# Side-chain changes in a minibinder against a Glycomyces WXG100 protein

The helical site on this WXG100 family type VII secretion target from Glycomyces posed a problem of polar recognition. Glutamate, asparagine, glutamine and serine surrounded a small nonpolar patch, so a binder had to cover that patch while satisfying the charged and hydrogen-bonding groups around it.

Target sequence: MASTAEIKAQIQSAIEQVNEAAASLGNAQSQTDTAIGTGAGATQETSSSLPGEALGQWQQAKERLEEALNLYQAGAETFEQYINTI

Starting 90-residue minibinder: SDDADEEAERQFRRMLKIASNAVRSAYRRYQMAKDDPDVSEEAVEELRERKGKRLTQLVEQQRQYFAQRGNEEPAEAFRKLLEEIREMFR

Predicted complex (target, then binder):
Amino acid sequence: MASTAEIKAQIQSAIEQVNEAAASLGNAQSQTDTAIGTGAGATQETSSSLPGEALGQWQQAKERLEEALNLYQAGAETFEQYINTI
Amino acid sequence: SDDADEEAERQFRRMLKIASNAVRSAYRRYQMAKDDPDVSEEAVEELRERKGKRLTQLVEQQRQYFAQRGNEEPAEAFRKLLEEIREMFR
């Protein structure tokens, strides 16, 4: 049977794992932003609609990443709150 | 425009909070390992080195992102966080 101290330690480990995942996703979001800038710069002279479509898809990816980051932070905060109740 | 400035500021604050949370929670885990009699000194040292290196890599990428965009105040905030990582995981 796990003690309260053991349970808290496992939850702190999970929080650390999620916080590191969030930092990695934050970096991915910044890299996506850089890629969008590069792609836009490379295709300024095109008459094709494909670059605009691709850049729009990457903008959506950034929005999804922001949603995921908010949930990671919210979950970690909720677990911090739970730890304080035990 | 004012909208672009507000978005850049919001992104900076979000990324700094995320990075700071990663640093603090990793340090807490490191401290718990140091205090655990079942964790060898070698394992504690490996954790210190691995987490210090990983966090430095993550935070340096954000510093570079803001520096490359000319956002010097945000880049300086991440530089200070890098210095904090160096001290915390010394």

All structures and changes in binding were computed, and none was checked by experiment. Each candidate carried binder mutations and was compared with the parent sequence, the best design up to that point.

## 1. Ala26Tyr

Mutating alanine 26 to tyrosine sent computed binding sharply down. Both side chains only grazed target Glu16 from the binder's first helix, so the contacts did not explain the loss.

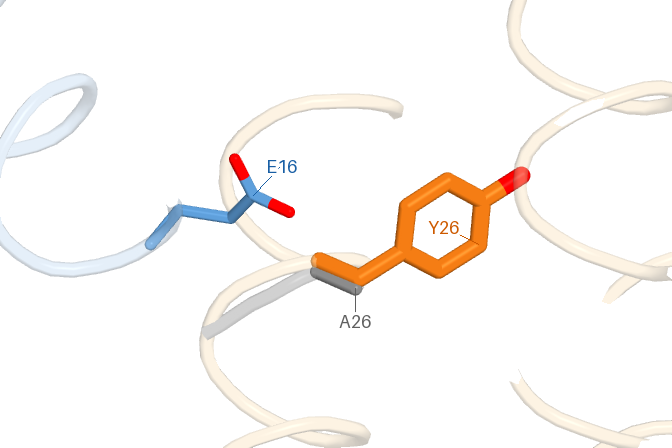
Ala26Tyr is shown beside target Glu16, with the old side chain gray, the new one orange and the target blue. Each close-up shows one of several predicted models, with close polar atoms joined by dashes; the text follows the consensus of the predictions, so the two can differ.

## 2. Ala22Lys and Leu58Ala

Alanine 22 to lysine with leucine 58 to alanine underperformed badly in silico. Binder Ala22 had rested against target Asn19, and Leu58, on the second helix, against target Ala23 and Ser24. The candidate could not be placed reliably, perhaps owing to crowding at 22, lost packing at 58, or both.

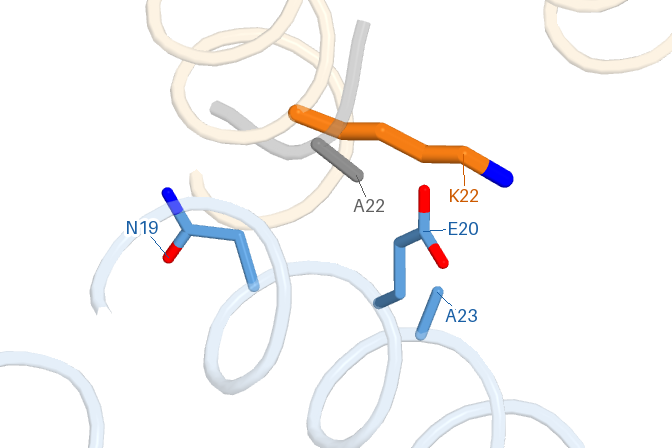
Ala22Lys is shown with target Asn19, Glu20 and Ala23.

## 3. Gln61His and Gln62Met

Glutamine 61 to histidine and glutamine 62 to methionine were together expected to reduce affinity. His61 kept a hydrogen bond to target Asn27 but lost the one to its backbone. Met62 replaced hydrogen bonds to target Gly26, Asn27 and Ser30 with packing against Ala23 and Asn27, probably a poor exchange on this polar stretch.

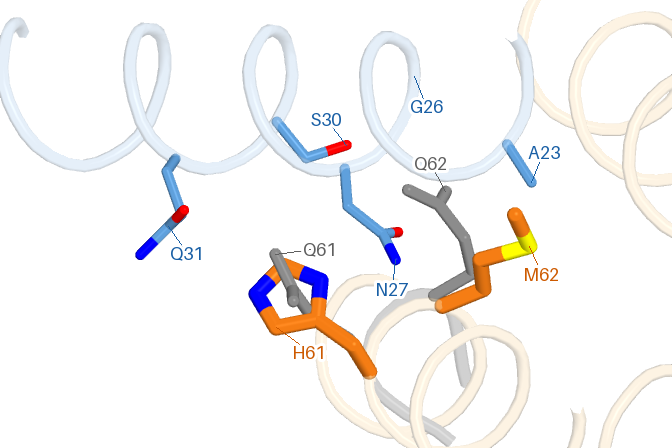
Gln61His and Gln62Met appear with target Ala23, Gly26, Asn27, Ser30 and Gln31.

## 4. Asp35Ala

Aspartate 35 to alanine left computed binding essentially unchanged and was not retained. Neither residue at this first-helix position made lasting contact with the target.

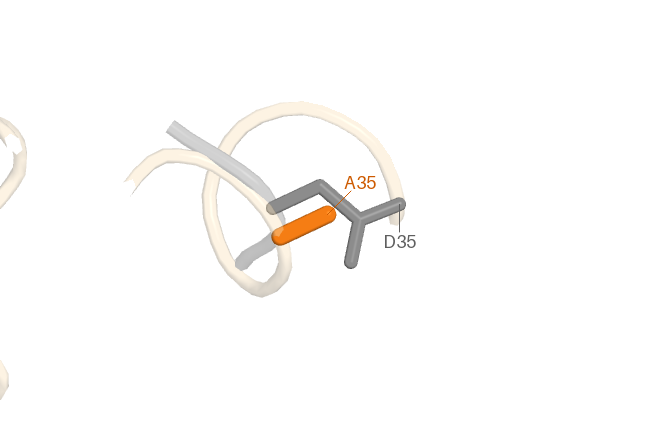
Asp35Ala is shown with no target residue near enough to draw.

## 5. Lys17Phe and Ser25Asn

The candidate combining lysine 17 to phenylalanine and serine 25 to asparagine came out far behind in the prediction. Lys17 had formed a salt bridge with target Glu77, while Ser25 had touched target Glu16 and hydrogen-bonded to Asn19. No dependable complex emerged, and the two effects could not be separated.

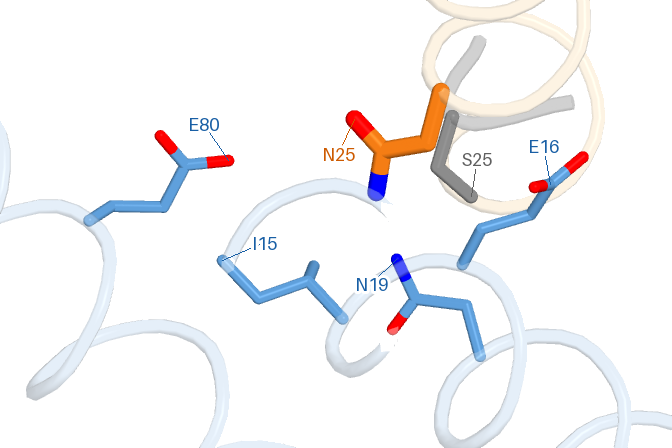
Ser25Asn is shown with target Ile15, Glu16, Asn19 and Glu80.

## 6. Tyr65Ser

Computed binding went down on mutating tyrosine 65 to serine. The tyrosine had lain against target Ser30 and hydrogen-bonded to Asp33. Serine, though also a hydroxyl donor, was apparently too short to do either well. A new bond from binder Arg14 to target Asn70 did not compensate.

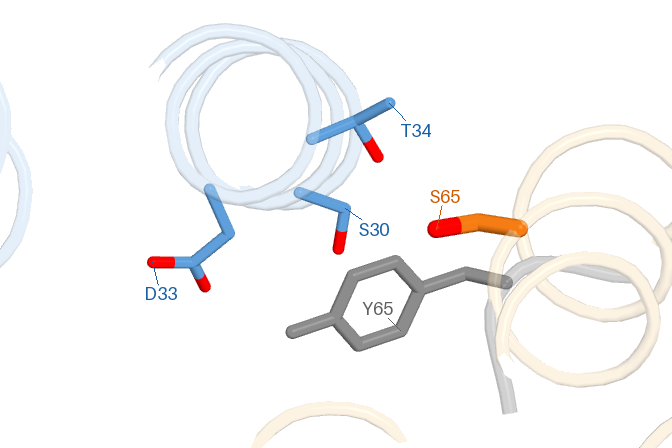
Tyr65Ser appears with target Ser30, Asp33 and Thr34.

## 7. Ala22Gly and Tyr65Leu

Alanine 22 to glycine plus tyrosine 65 to leucine was expected to reduce affinity greatly. Glycine scarcely reached target Asn19 and may have loosened the first helix. Leucine still covered target Ser30 but could not hydrogen-bond to Asp33, which also lost its salt bridge with binder Arg69. Either mutation could have contributed.

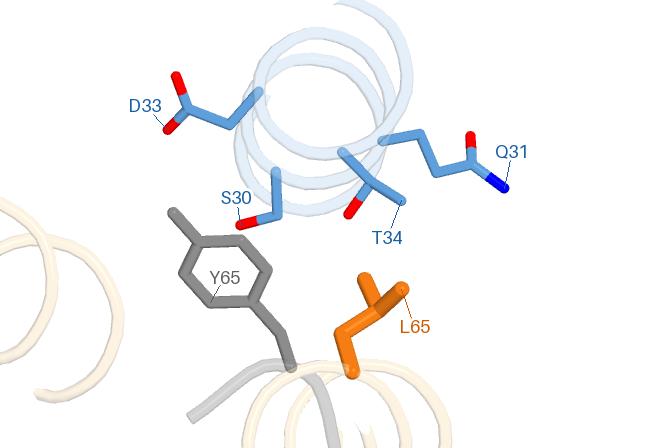
Tyr65Leu is shown with target Ser30, Gln31, Asp33 and Thr34.

## 8. Ala22Asn and Ala26Tyr

Pairing alanine 22 to asparagine with alanine 26 to tyrosine lowered computed binding steeply. The new residues hydrogen-bonded to the target's Asn19 backbone and Glu20, respectively, but binder Asn21 and Ser25 lost their bonds to target Asn19. Because Tyr26 alone had already been very costly, the effect of Asn22 remained uncertain.

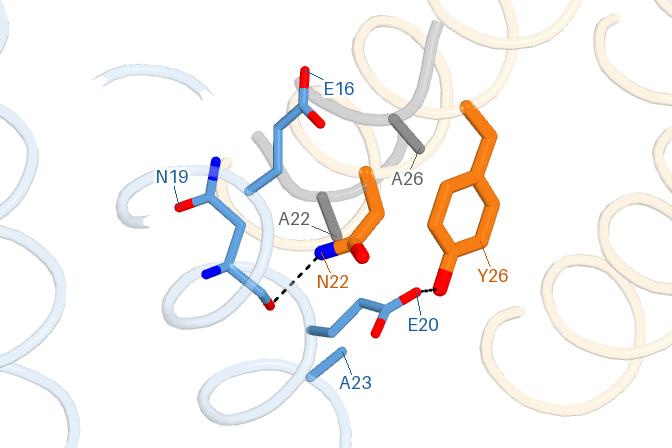
Ala22Asn and Ala26Tyr appear with target Glu16, Asn19, Glu20 and Ala23.

## 9. Gln11Arg and Arg14Lys

Glutamine 11 to arginine with arginine 14 to lysine came out ahead in the prediction, and both entered the parent sequence. Whereas Gln11 had only brushed target Ser30, the longer Arg11 hydrogen-bonded to Gln29 and Ser30. Lys14 preserved the salt bridge to target Glu66 and added a hydrogen bond to Asn70. The added polar contacts plausibly helped, although neither mutation was tested alone.

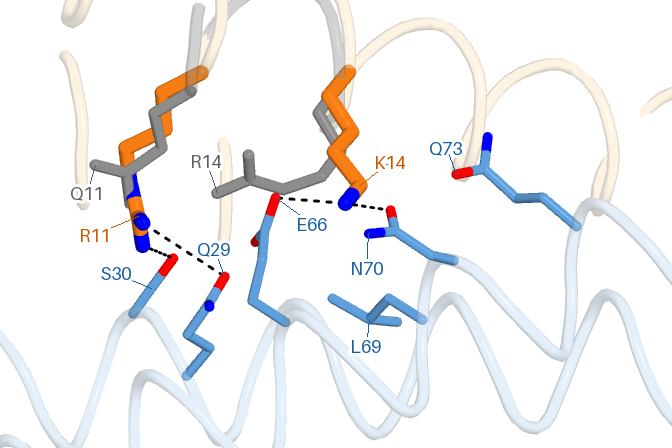
Gln11Arg and Arg14Lys are shown with target residues including Gln29, Ser30, Glu66 and Asn70.

## 10. Leu58Phe

Leucine 58 to phenylalanine underperformed by a wide margin in silico. The ring met target Ala23 and Asn27, but packing against Ser24 and a backbone hydrogen bond to Asn27 disappeared. Links from binder Arg29 to target Glu16 and from binder Gln62 to target Gly26 also broke, suggesting that the extra bulk disturbed the wider fit.

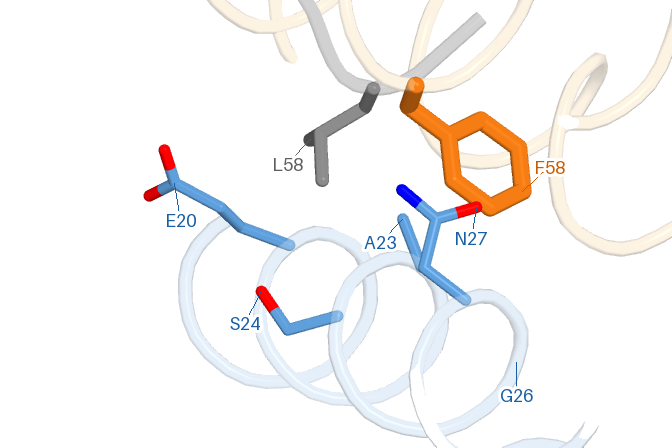
Leu58Phe appears with target Glu20, Ala23, Ser24, Gly26 and Asn27.

## 11. Arg54Tyr and Gln61Thr

With arginine 54 to tyrosine and glutamine 61 to threonine, computed binding fell heavily. Arg54 had engaged target Glu20 and Ser24, and Gln61 had hydrogen-bonded to target Asn27. The new binding geometry was uncertain, leaving lost charge and shortened reach as possible causes.

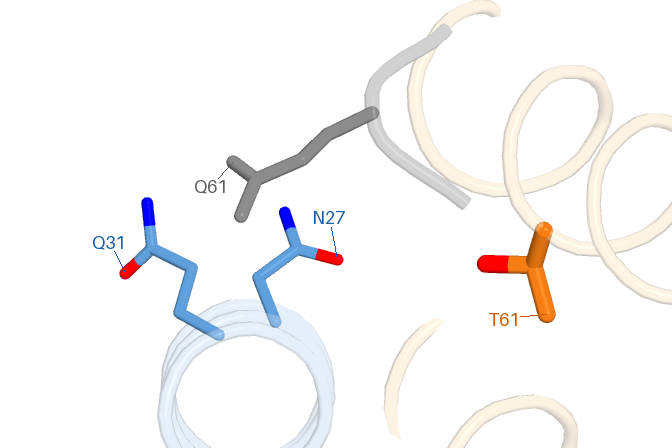
Gln61Thr, overlaid on the parent's pose, is shown with target Asn27 and Gln31.

## 12. Ala22Arg and Gln61Asp

Alanine 22 to arginine combined with glutamine 61 to aspartate finished far behind in the prediction. No trustworthy bound arrangement was found. Arginine may have been too large beside target Asn19, and aspartate lacked the amide donor that glutamine could offer target Asn27.

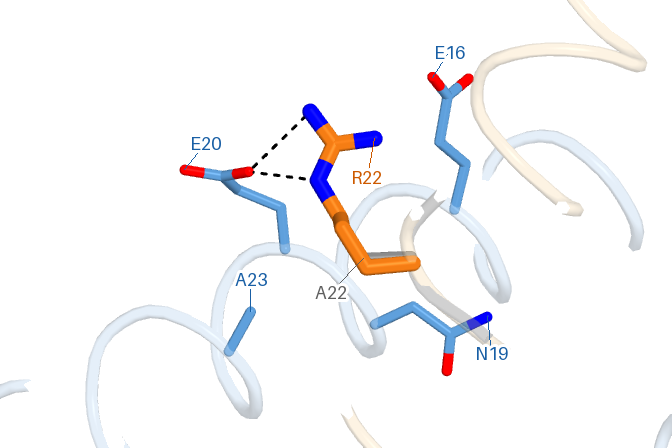
Ala22Arg is shown with target Glu16, Asn19, Glu20 and Ala23.

## 13. Ala19Phe

Alanine 19 to phenylalanine was expected to enhance affinity and was carried forward. The alanine had made no persistent contact, whereas the ring reached from the first helix to target Ala23 and Asn27. Burying this surface probably outweighed the loss of the hydrogen bond between binder Arg11 and target Gln29.

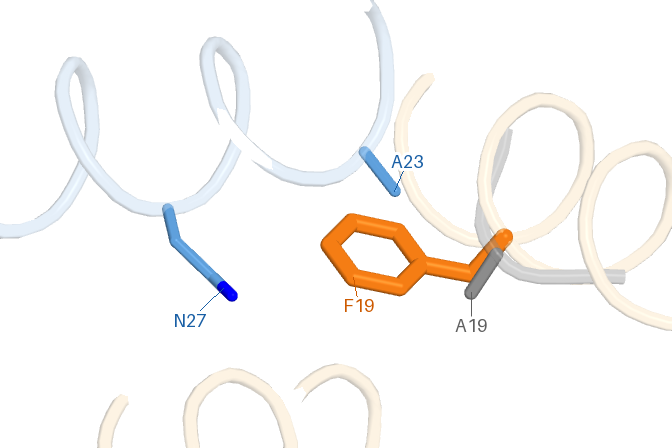
Ala19Phe appears with target Ala23 and Asn27.

## 14. Asn21Gln

Asparagine 21 to glutamine came out level in the prediction and was not adopted. Both residues made a backbone hydrogen bond with target Asn19, so the extra methylene apparently mattered little.

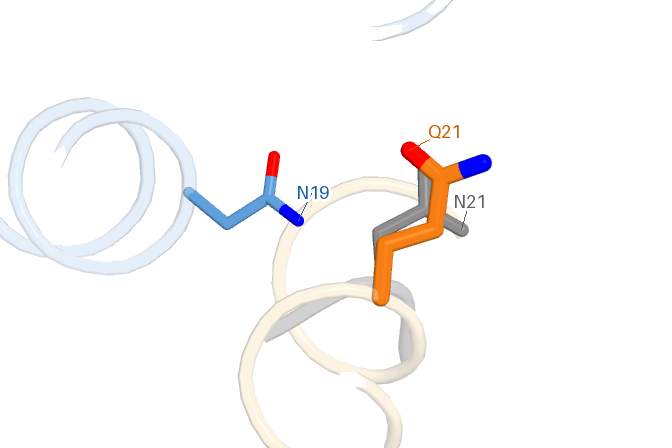
Asn21Gln is shown beside target Asn19.

## 15. Lys17Phe and Leu58Gln

Lysine 17 to phenylalanine with leucine 58 to glutamine underperformed the parent sequence in silico. Phe17 leaned on target Gln73 but gave up the Glu77 salt bridge. Gln58 gained a hydrogen bond to target Ser24 while losing leucine's packing across Glu20, Ala23 and Ser24. Either trade could have caused the decline.

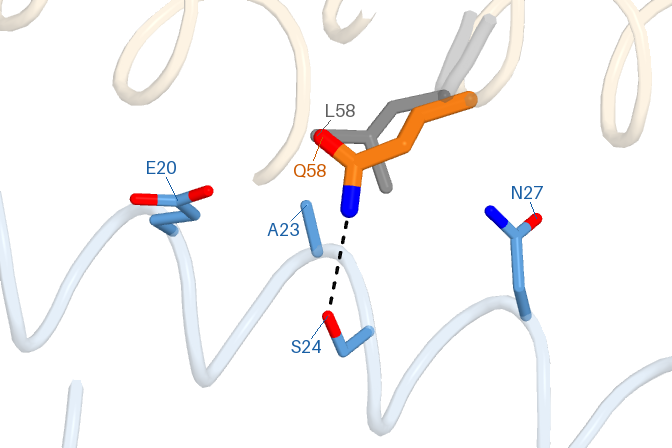
Leu58Gln appears with target Glu20, Ala23, Ser24 and Asn27.

## 16. Arg28Phe

After mutation of arginine 28 to phenylalanine, computed binding held roughly steady, and the parent sequence was kept. Packing against target Gln12 survived, while the salt bridge to target Glu80 and a bond from binder Arg69 to target Thr34 vanished. That salt bridge therefore seemed dispensable.

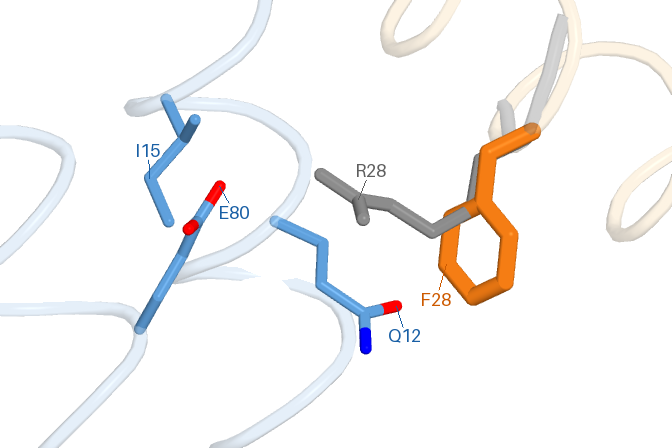
Arg28Phe is shown with target Gln12, Ile15 and Glu80.

## The resulting design and the preferences of the site

Candidate 13 was the best overall and came out far ahead of the starting design in the prediction. It carried glutamine 11 to arginine, arginine 14 to lysine and alanine 19 to phenylalanine.

Final sequence: SDDADEEAERRFRKMLKIFSNAVRSAYRRYQMAKDDPDVSEEAVEELRERKGKRLTQLVEQQRQYFAQRGNEEPAEAFRKLLEEIREMFR

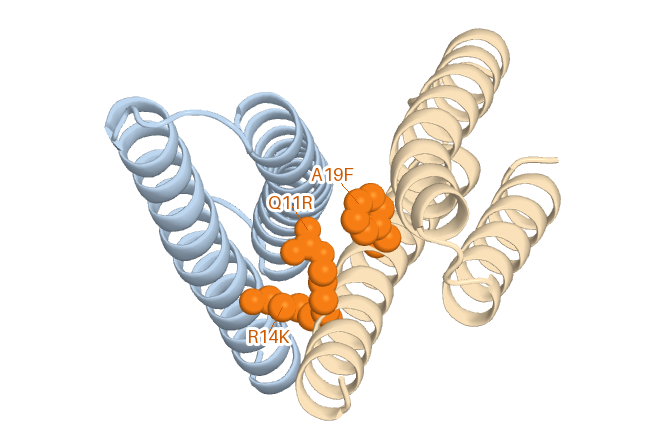
The whole complex is shown with the target pale blue, the binder pale orange and the mutated side chains as orange spheres.

The predictions favored a nonpolar center with a polar border. In the confidently modelled final complex, binder Met15, Ile18, Phe19 and Leu58 covered the patch around target Ala22, Ala23, Gly26 and Leu69, although positions 15 and 18 were never varied. An aromatic ring suited position 19, where it added contact, whereas the already engaged position 58 did best with leucine.

At the border, the favored design set positive side chains against target carboxylates: Lys14 with Glu66, Lys17 with Glu77, Arg29, Lys51 and Arg54 with the Glu16 and Glu20 pair, and Arg69 with Asp33. The role of binder Arg11 was less clear, since it ended up without its hydrogen bonds and near the like-charged target Lys62. Binder Gln61, Gln62 and Tyr65 supplied long polar side chains along target Asn27, Ser30 and Asp33.

The predictions also favored keeping binder positions 22, 25 and 26 small opposite target Glu16 and Asn19, though the evidence for 22 and 25 came only from paired mutations. They argued against a bulky ring at 26 or 58, a short side chain at 65, and combinations that removed the charge at 17 or 54 or the amides at 61 and 62.